Student: The target is glucosamine--fructose-6-phosphate aminotransferase from Pseudomonadota: MSEKFPMILLPASVGAWGADAFSSTLKAELERLRSDVLPIAHAVGAGNRLDDSDLGIIVNEVRSDESRIYARVGVFFAEIIDCVTCGGGSGMRDEAYCELSVTIDRATGEAGFVPL

The starting nanobody is: DVQLVESGGGLVQPGGSLRLSCAASGDISSFDYLGWYRQAPGKQRELVATIRSNGNIYYADSVKGRFTISRDNAKNTVYLQMNSLRPEDTAVYYCNAWRLGSSGYLEQYWGQGTLVTVSS

Predicted structure:
């Protein structure tokens, strides 16, 4: 009977809003989040595994209104694809990319993530 | 301050090839990401291909198998070889680079764009 909606905070990013370091702060804060927080699992094919060991973030667009910051970010990660003809225990690694819409409450730092 | 200058765009028939070049005024080996974006009329700019500093290369699904990104660090130049071109590849192509600057700020650089038109 816990809430279904976990609260994710980006306190460093909201604290950096209005400063030159905002984009680098957001990149770093999101990169510390793992794939179990960032909703990127939908970008891998059925039966394939997600590899976030080299996860990277780029900040494509940023805008704001009175109450919220909106960012369109790109997420680089990898997909491990099983090779049925290789006869092996290791899959093939393929680079993956998807974009997220990030919304940050300017007062609280509460963040939402929506796949694009 | 780094400047990026694209070249190699033009008009080409479907099935043709073009090679785009992006000459940088500074050392491209310092960038975490080097890549190509494109923007067709009325659409958002979209990522086409990147090389990361760790050597990983990404291609958009729409260009996989047809486009090849590469770089020549000695010439400070990034390339996009575009083969088997289709009308839907028509767009302005932009070179882009990202790095963490010496001051700790994220630096992003864009070129001015080069037009690729694929039409019979």
């Amino acid at each position: 009977m816990s809430e279904k909606f976990p609260m994710i905070l980006l306190p460093a990013s909201v604290g950096a809003w209005g400063a030159d370091a905002f984009s680098s702060t957001l990149k770093a804060e999101l990169e510390r989040l793992r794939s179990d927080v960032l909703p990127i699992a939908h970008a891998v094919g059925a039966g394939n595994r997600l590899d976030d060991s080299d996860l990277g973030i780029i900040v494509n667009e940023v805008r704001s209104d009175e109450s919220r910051i909106y960012a369109r970010v790109g997420v680089f990660f990898a997909e491990i694809i099983d090779c049925v003809t290789c006869g092996g225990g290791s899959g093939m690694r393929d680079e993956a990319y998807c974009e997220l819409s990030v919304t940050i409450d300017r007062a609280t730092g509460e963040a939402g993530f929506v796949p694009l | 301050d780094v400047q990026l200058v694209e070249s190699g765009g033009g008009l080409v028939q479907p099935g043709g090839s073009l090679r785009l070049s992006c000459a940088a005024s500074g050392d491209i080996s310092s960038f975490d990401y080097l890549g190509w974006y494109r923007q067709a009329p009325g659409k958002q700019r979209e990522l086409v291909a990147t090389i990361r500093s760790n050597g990983n290369i990404y291609y958009a699904d729409s260009v996989k198998g047809r486009f090849t990104i590469s770089r020549d660090n000695a010439k400070n130049t990034v390339y996009l070889q575009m083969n088997s071109l289709r009308p839907e590849d028509t767009a302005v192509y932009y070179c882009n680079a990202w790095r963490l600057g010496s001051s700790g700020y994220l630096e992003q650089y864009w070129g001015q764009g080069t037009l690729v038109t694929v039409s019979s």

Tutor: All structures and binding effects here are computed predictions, not measurements.

Student: Numbering sequentially along each chain, how does Ile57Val + Tyr58Asn in the binder's CDR2 change binding?

Tutor: It is predicted to erode binding severely. Binder Tyr58 lies against target Phe76, Glu95, Ala96 and Tyr97, while binder Ile57 only grazes Glu95. The variant has no reliable bound arrangement. Asparagine probably cannot cover the surface that the ring does, though either replacement could contribute.

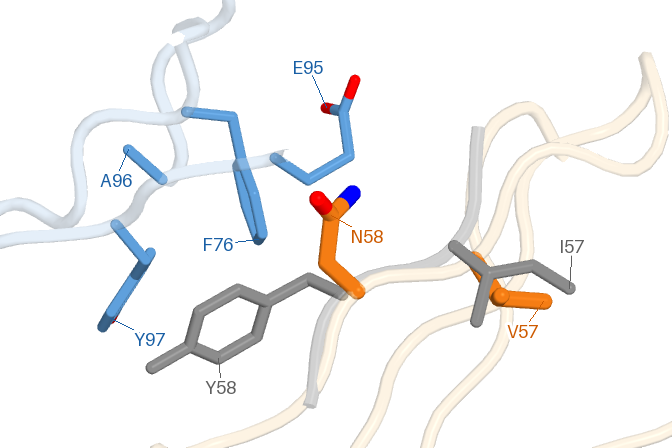
Ile57Val + Tyr58Asn is overlaid on the parent pose, with old side chains gray, new ones orange, and target Phe76, Glu95, Ala96 and Tyr97 blue. These views use one predicted model apiece and draw its polar contacts as dashes; only those that persist from model to model count as bonds in the text.

Student: Following Arg52Leu + Tyr58Asn, how does the binder compare with the parent sequence?

Tutor: It is predicted to bind far worse, again without a dependable pose. Arg52 in CDR2 hydrogen-bonds to the backbone of target Asp54 and rests on target Phe76. Leucine cannot make that bond, and the binder's Tyr58 ring goes too.

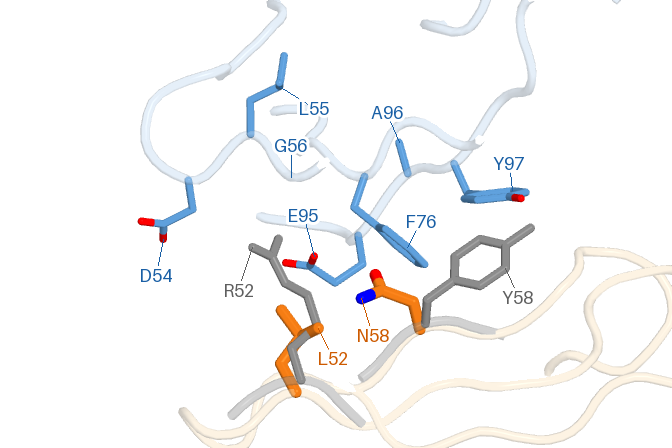
Arg52Leu + Tyr58Asn is overlaid on the parent pose near target Asp54, Phe76, Glu95 and Tyr97.

Student: How would you describe the impact of Thr50Ile + Tyr58Asn?

Tutor: Strongly negative, the predictions say, and the binder cannot be placed with confidence. Thr50 in CDR2 touches target Phe76, where isoleucine may be too bulky. Tyr58Asn is common to every variant so far, which makes it a suspect without isolating it.

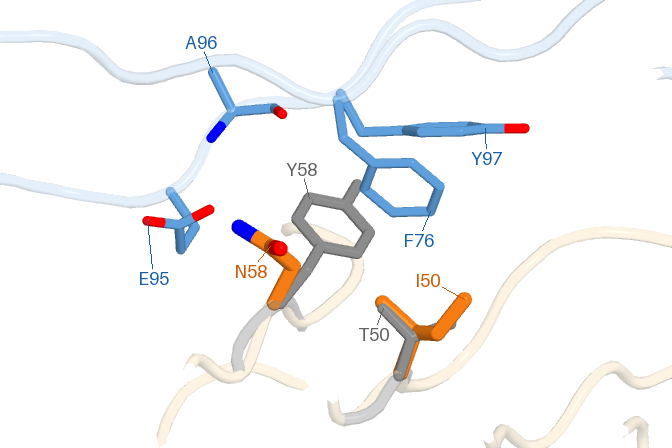
Thr50Ile + Tyr58Asn is overlaid on the parent pose near target Phe76, Glu95, Ala96 and Tyr97.

Student: Does Ile57Val alone undermine what the parent sequence does well?

Tutor: Yes, predicted binding is weaker, and no convincing pose emerges. Valine is just one carbon smaller, and binder Ile57 hardly reaches target Glu95, so the contacts do not explain the loss.

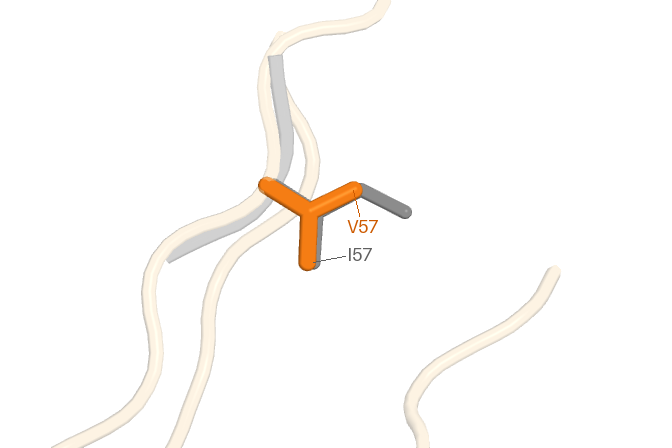
Ile57Val is shown with no target residue close enough to draw.

Student: Is Asn56Arg + Trp98Phe a neutral change?

Tutor: No, it is predicted to be highly beneficial, and it becomes the parent sequence. In CDR2, Asn56 hydrogen-bonds to target Glu95. Arg56 forms salt bridges with both Asp54 and Glu95 of the target, so a long, positive side chain seems to suit this acidic pair, despite lying against the like charge of target Arg93.

In CDR3, Trp98 contacts target Ile58 and Val59, whereas Phe98 contacts Lys27 and Ile58. The binder's Gly104 backbone gains a hydrogen bond to target Ser24 and its Leu106 reaches target Val59, while its Arg52 and Tyr58 lose contact with Phe76. Neither replacement can take the credit alone.

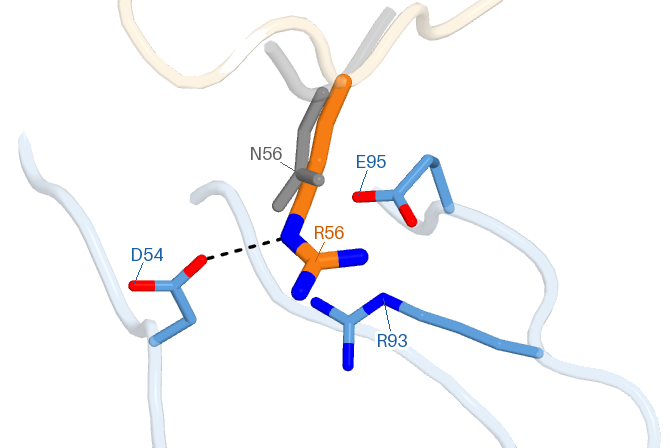
Asn56Arg is shown with target Asp54, Arg93 and Glu95.

Student: How does Thr50Leu alter recognition of the target?

Tutor: Modelled recognition worsens sharply. Both side chains contact target Phe76, and binder Arg52 even regains its contact there, so no lost contact explains it. My inference is that position 50 has little room for a larger residue.

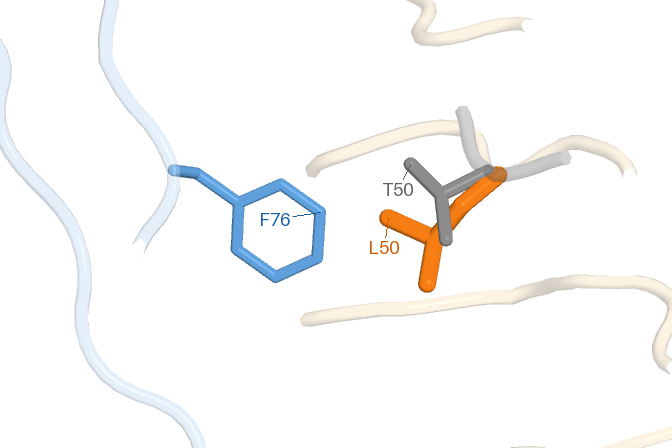
Thr50Leu is shown beside target Phe76.

Student: Briefly, what does Tyr33Asn do to binding?

Tutor: It is expected to weaken it. Tyr33 in CDR1 sits against target Ile58 and Phe76, which asparagine only brushes. Binder Arg52 regains Phe76, but that apparently cannot make up for removing a broad ring from two hydrophobic side chains.

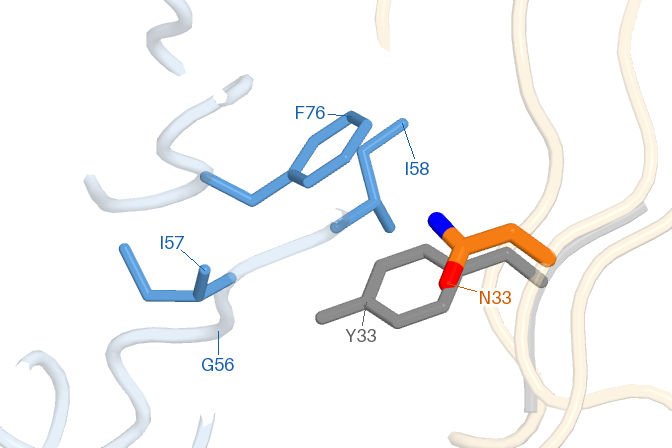
Tyr33Asn is shown with target Gly56, Ile57, Ile58 and Phe76.

Student: With Ile57Thr, how does the binder compare with the parent sequence?

Tutor: It binds worse in the prediction. Either residue only skims target Glu95, and binder Arg52 actually gains a salt bridge with target Asp54. The contacts leave this unexplained, though with valine also unfavorable, isoleucine may help support the shape of CDR2.

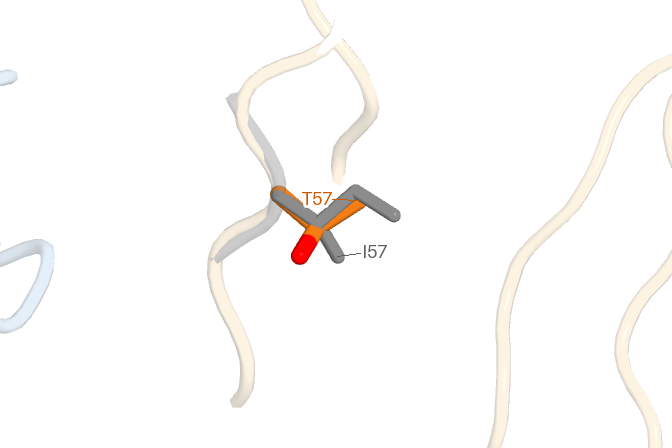
Ile57Thr is shown with no target residue near enough to draw.

Student: What impact does Phe98Gln have?

Tutor: A positive one, by prediction, so it is carried forward. Glutamine keeps the contact with target Ile58, gives up Lys27, and hydrogen-bonds to the backbone of target Val59, which a phenyl ring cannot do. That polar anchor plausibly helps. Elsewhere, binder Arg45 gains a salt bridge with target Glu61, binder Gln108 bonds to the backbone of target Asn60, and binder Arg52 returns to Phe76, while binder Leu106 leaves Lys27.

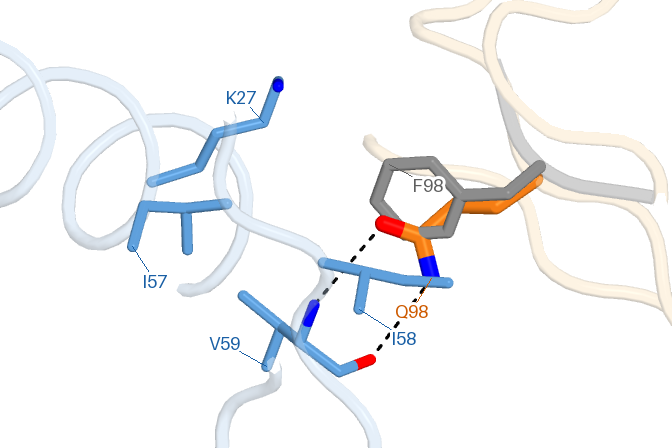
Phe98Gln is shown with target Lys27, Ile57, Ile58 and Val59.

Student: Does Leu100Val + Tyr105Arg undermine the parent sequence?

Tutor: No, it is predicted to build on it, and both CDR3 replacements are kept. Leu100 scarcely meets target Ser24, whereas the shorter valine settles against Ser24 and Lys27 on a target helix. Tyr105 contacts target Asp20 and Ala21; arginine keeps only Asp20, with a complementary charge but no salt bridge. Binder Tyr33 gains packing against target Ile57, and the binder's Arg45 salt bridge disappears. The two contributions are not separated here.

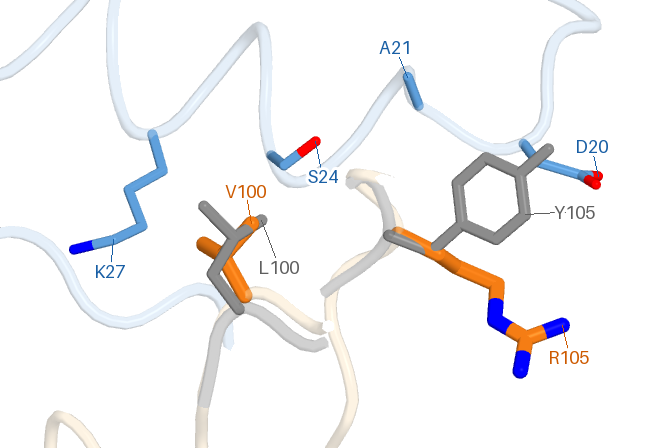
Leu100Val + Tyr105Arg is shown with target Asp20, Ala21, Ser24 and Lys27.

Student: Is Gln98Tyr neutral as far as binding goes?

Tutor: Yes, it is computed to be about neutral, so Gln98 stays. Tyrosine preserves both the contact with target Ile58 and the hydrogen bond to the Val59 backbone, suggesting that these matter more than side-chain shape. Binder Tyr33 loses its packing and hydrogen bond to target Ile57 without evident net cost.

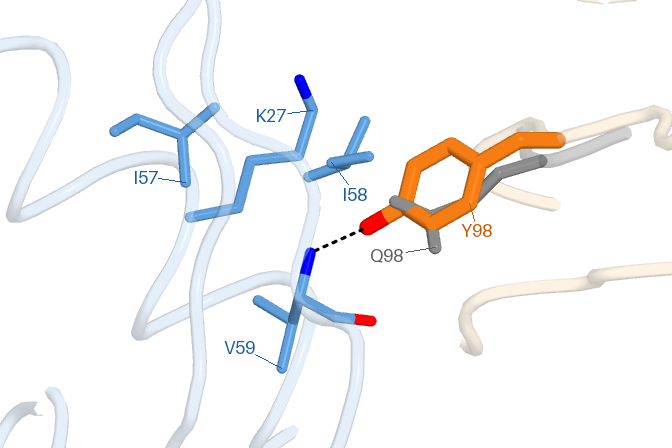
Gln98Tyr is shown with target Lys27, Ile57, Ile58 and Val59.

Student: How does Tyr58Phe alter recognition?

Tutor: Predicted recognition is essentially unchanged, and the parent sequence keeps tyrosine. Phenylalanine covers the same target residues, Phe76, Glu95, Ala96 and Tyr97. The ring appears to do the work, with the hydroxyl dispensable, which fits the poor showing of the variants carrying asparagine here.

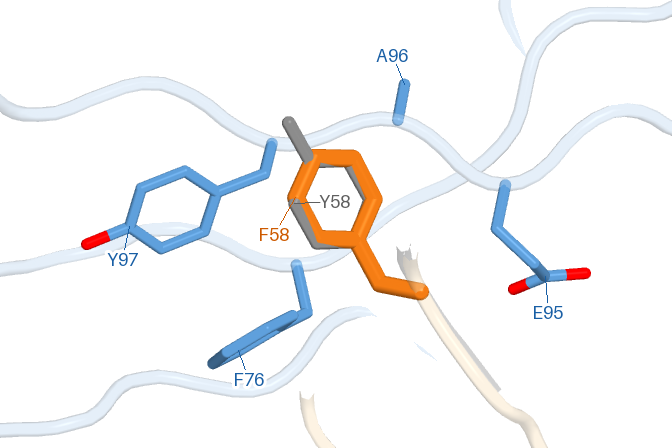
Tyr58Phe is shown with target Phe76, Glu95, Ala96 and Tyr97.

Student: How does Arg105Thr change binding?

Tutor: It leaves predicted binding about as it is, and Arg105 stays. Arginine lies against target Asp20, while threonine only grazes Asp20 and Ser24. Positive charge therefore seems unnecessary here, hinting that Val100 matters more in the earlier pair, although removing Tyr105 could also have helped.

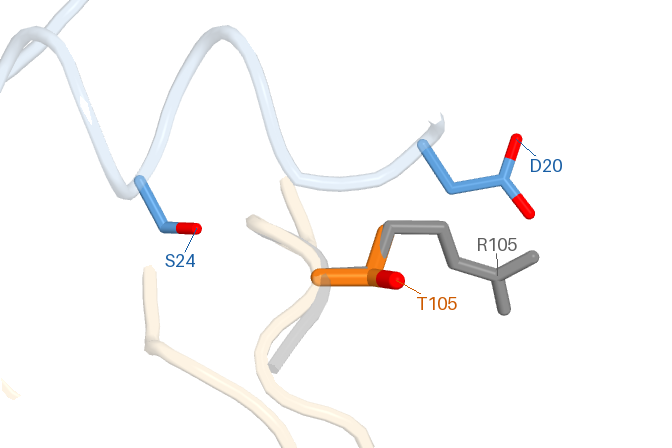
Arg105Thr is shown with target Asp20 and Ser24.

Student: After Arg52Met + Tyr58Lys, how does the binder compare with the parent sequence?

Tutor: It is expected to bind far worse, and it has no trustworthy pose. Methionine cannot reproduce arginine's hydrogen bond to the target Asp54 backbone. Lysine might seem a match for target Glu95, but it lacks the flat ring that spans Phe76 and Tyr97. Either loss could be responsible.

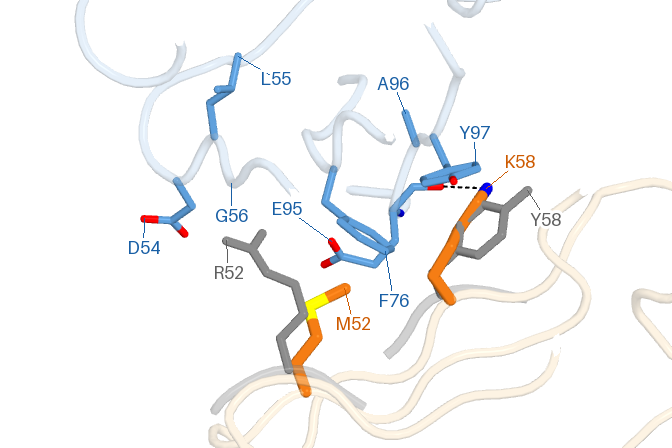
Arg52Met + Tyr58Lys is shown with target Asp54, Phe76, Glu95 and Tyr97.

Student: How would you describe the effect of Gln98Met?

Tutor: Very negative, according to the prediction. Methionine contacts target Lys27 and Ile58, as phenylalanine does, and likewise offers no hydrogen bond to the Val59 backbone. Packing is also lost between binder Tyr33 and target Ile57, and between binder Leu106 and target Ser24. Hydrophobic contact alone seems insufficient at position 98.

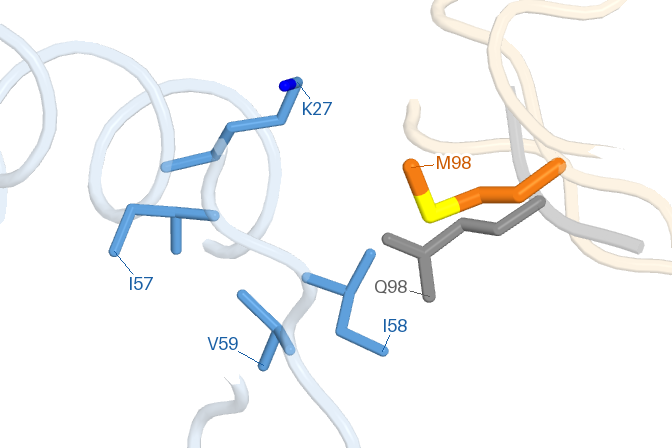
Gln98Met is shown with target Lys27, Ile57, Ile58 and Val59.

Student: Does Thr50Gly undermine what the parent sequence achieves?

Tutor: No, it keeps pace in the predictions, though it is not adopted. Glycine gives up the contact with target Phe76. Binder Tyr33 also loses its hold on target Ile57, and binder Val100 leaves Lys27, while framework Gln44 gains a hydrogen bond to target Arg72. Set beside leucine, this suggests that position 50 tolerates losing bulk much better than gaining it.

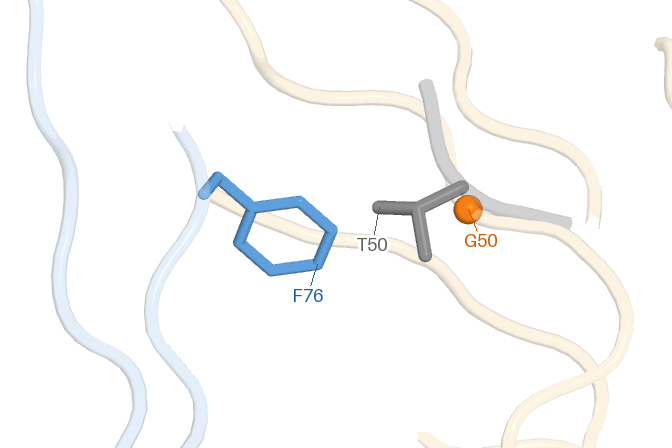
Thr50Gly is shown beside target Phe76.

Student: Is Gln98Glu a neutral replacement?

Tutor: No, it is predicted to be detrimental. Glutamate has nearly the same shape and still touches target Ile58, but the bond to the Val59 backbone goes, as does binder Tyr33's packing against target Ile57. Glutamine and tyrosine can donate a hydrogen bond and charged glutamate cannot, so a donor is probably what this site favors.

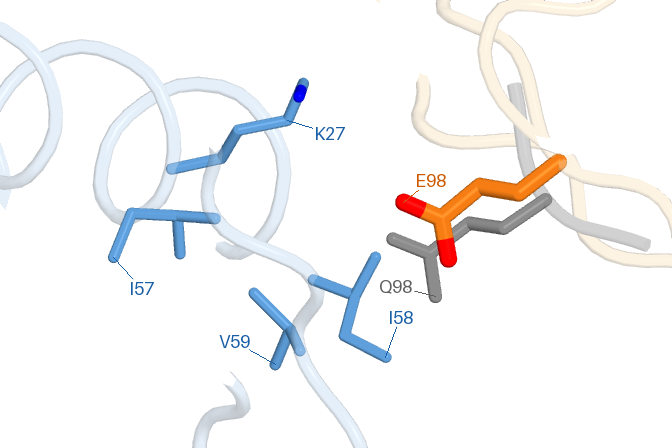
Gln98Glu is shown with target Lys27, Ile57, Ile58 and Val59.

Student: How does Arg52Met + Asn96Leu alter the way the binder recognises the target?

Tutor: Modelled recognition becomes much worse. Met52 retains target Phe76 but loses the bond to the Asp54 backbone. In CDR3, Leu96 presses against target Ile58, which Asn96 hardly reaches. Binder Tyr37 gains a hydrogen bond to target Asn60, and binder Arg56 gains one to the Asp54 backbone while losing its packing with Arg93. Binder Gln98, however, loses its bond to Val59. The new contacts apparently do not offset the lost bonds, but neither replacement can be blamed alone.

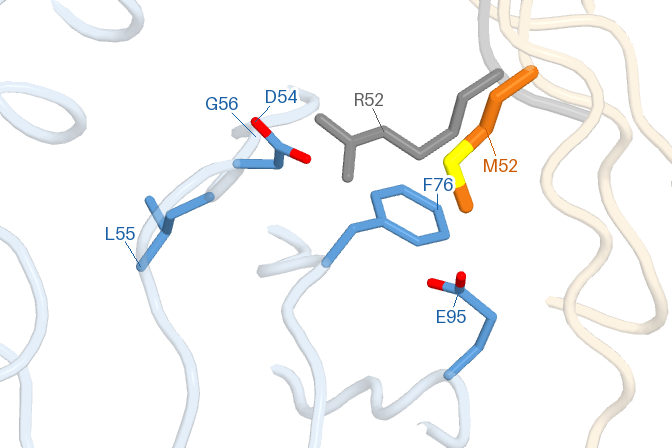
Arg52Met is shown with target Asp54, Leu55, Gly56, Phe76 and Glu95.

Student: Which design is best overall?

Tutor: The one carrying Asn56Arg + Trp98Gln + Leu100Val + Tyr105Arg. It is predicted to bind far better than the starting nanobody, with a confidently modelled interface. Its sequence is: DVQLVESGGGLVQPGGSLRLSCAASGDISSFDYLGWYRQAPGKQRELVATIRSNGRIYYADSVKGRFTISRDNAKNTVYLQMNSLRPEDTAVYYCNAQRVGSSGRLEQYWGQGTLVTVSS

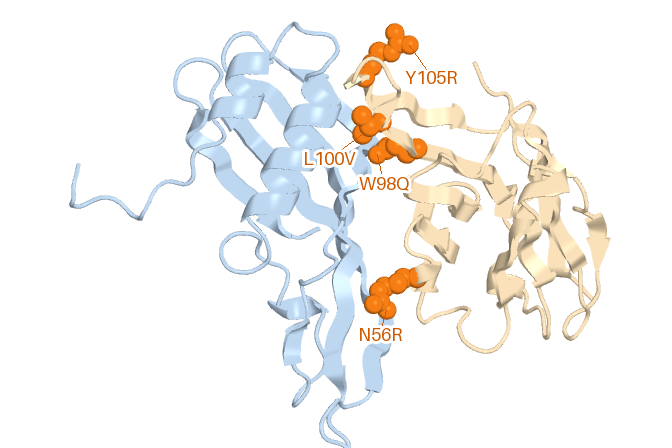
The whole final complex is shown with the target pale blue, the binder pale orange, and side chains that differ from the start as orange spheres.

Student: So what does this target want from a binder?

Tutor: The predictions favor aromatic cover for the hydrophobic surface of target Ile58, Phe76 and Tyr97. The binder supplies it with Tyr33 and either tyrosine or phenylalanine at 58, supported by framework Leu47. Beside that surface, the best design meets acidic target residues with basic ones: Arg56 bridges Asp54 and Glu95, Lys64 pairs with Asp94, and Arg52 bonds to the Asp54 backbone, though none of these is tested alone.

In CDR3, the predictions favor glutamine or tyrosine at 98, able to touch target Ile58 while donating a hydrogen bond to the Val59 backbone. Binder Val100, Gly104 and Leu106 engage the helix around target Ser24, and position 105 accepts arginine or threonine.

They argue against extra bulk at binder position 50, removing the rings at 33 or 58, and side chains at 98 that miss the backbone bond. They also favor keeping the binder's Arg52 and Ile57, even though the latter scarcely meets the target.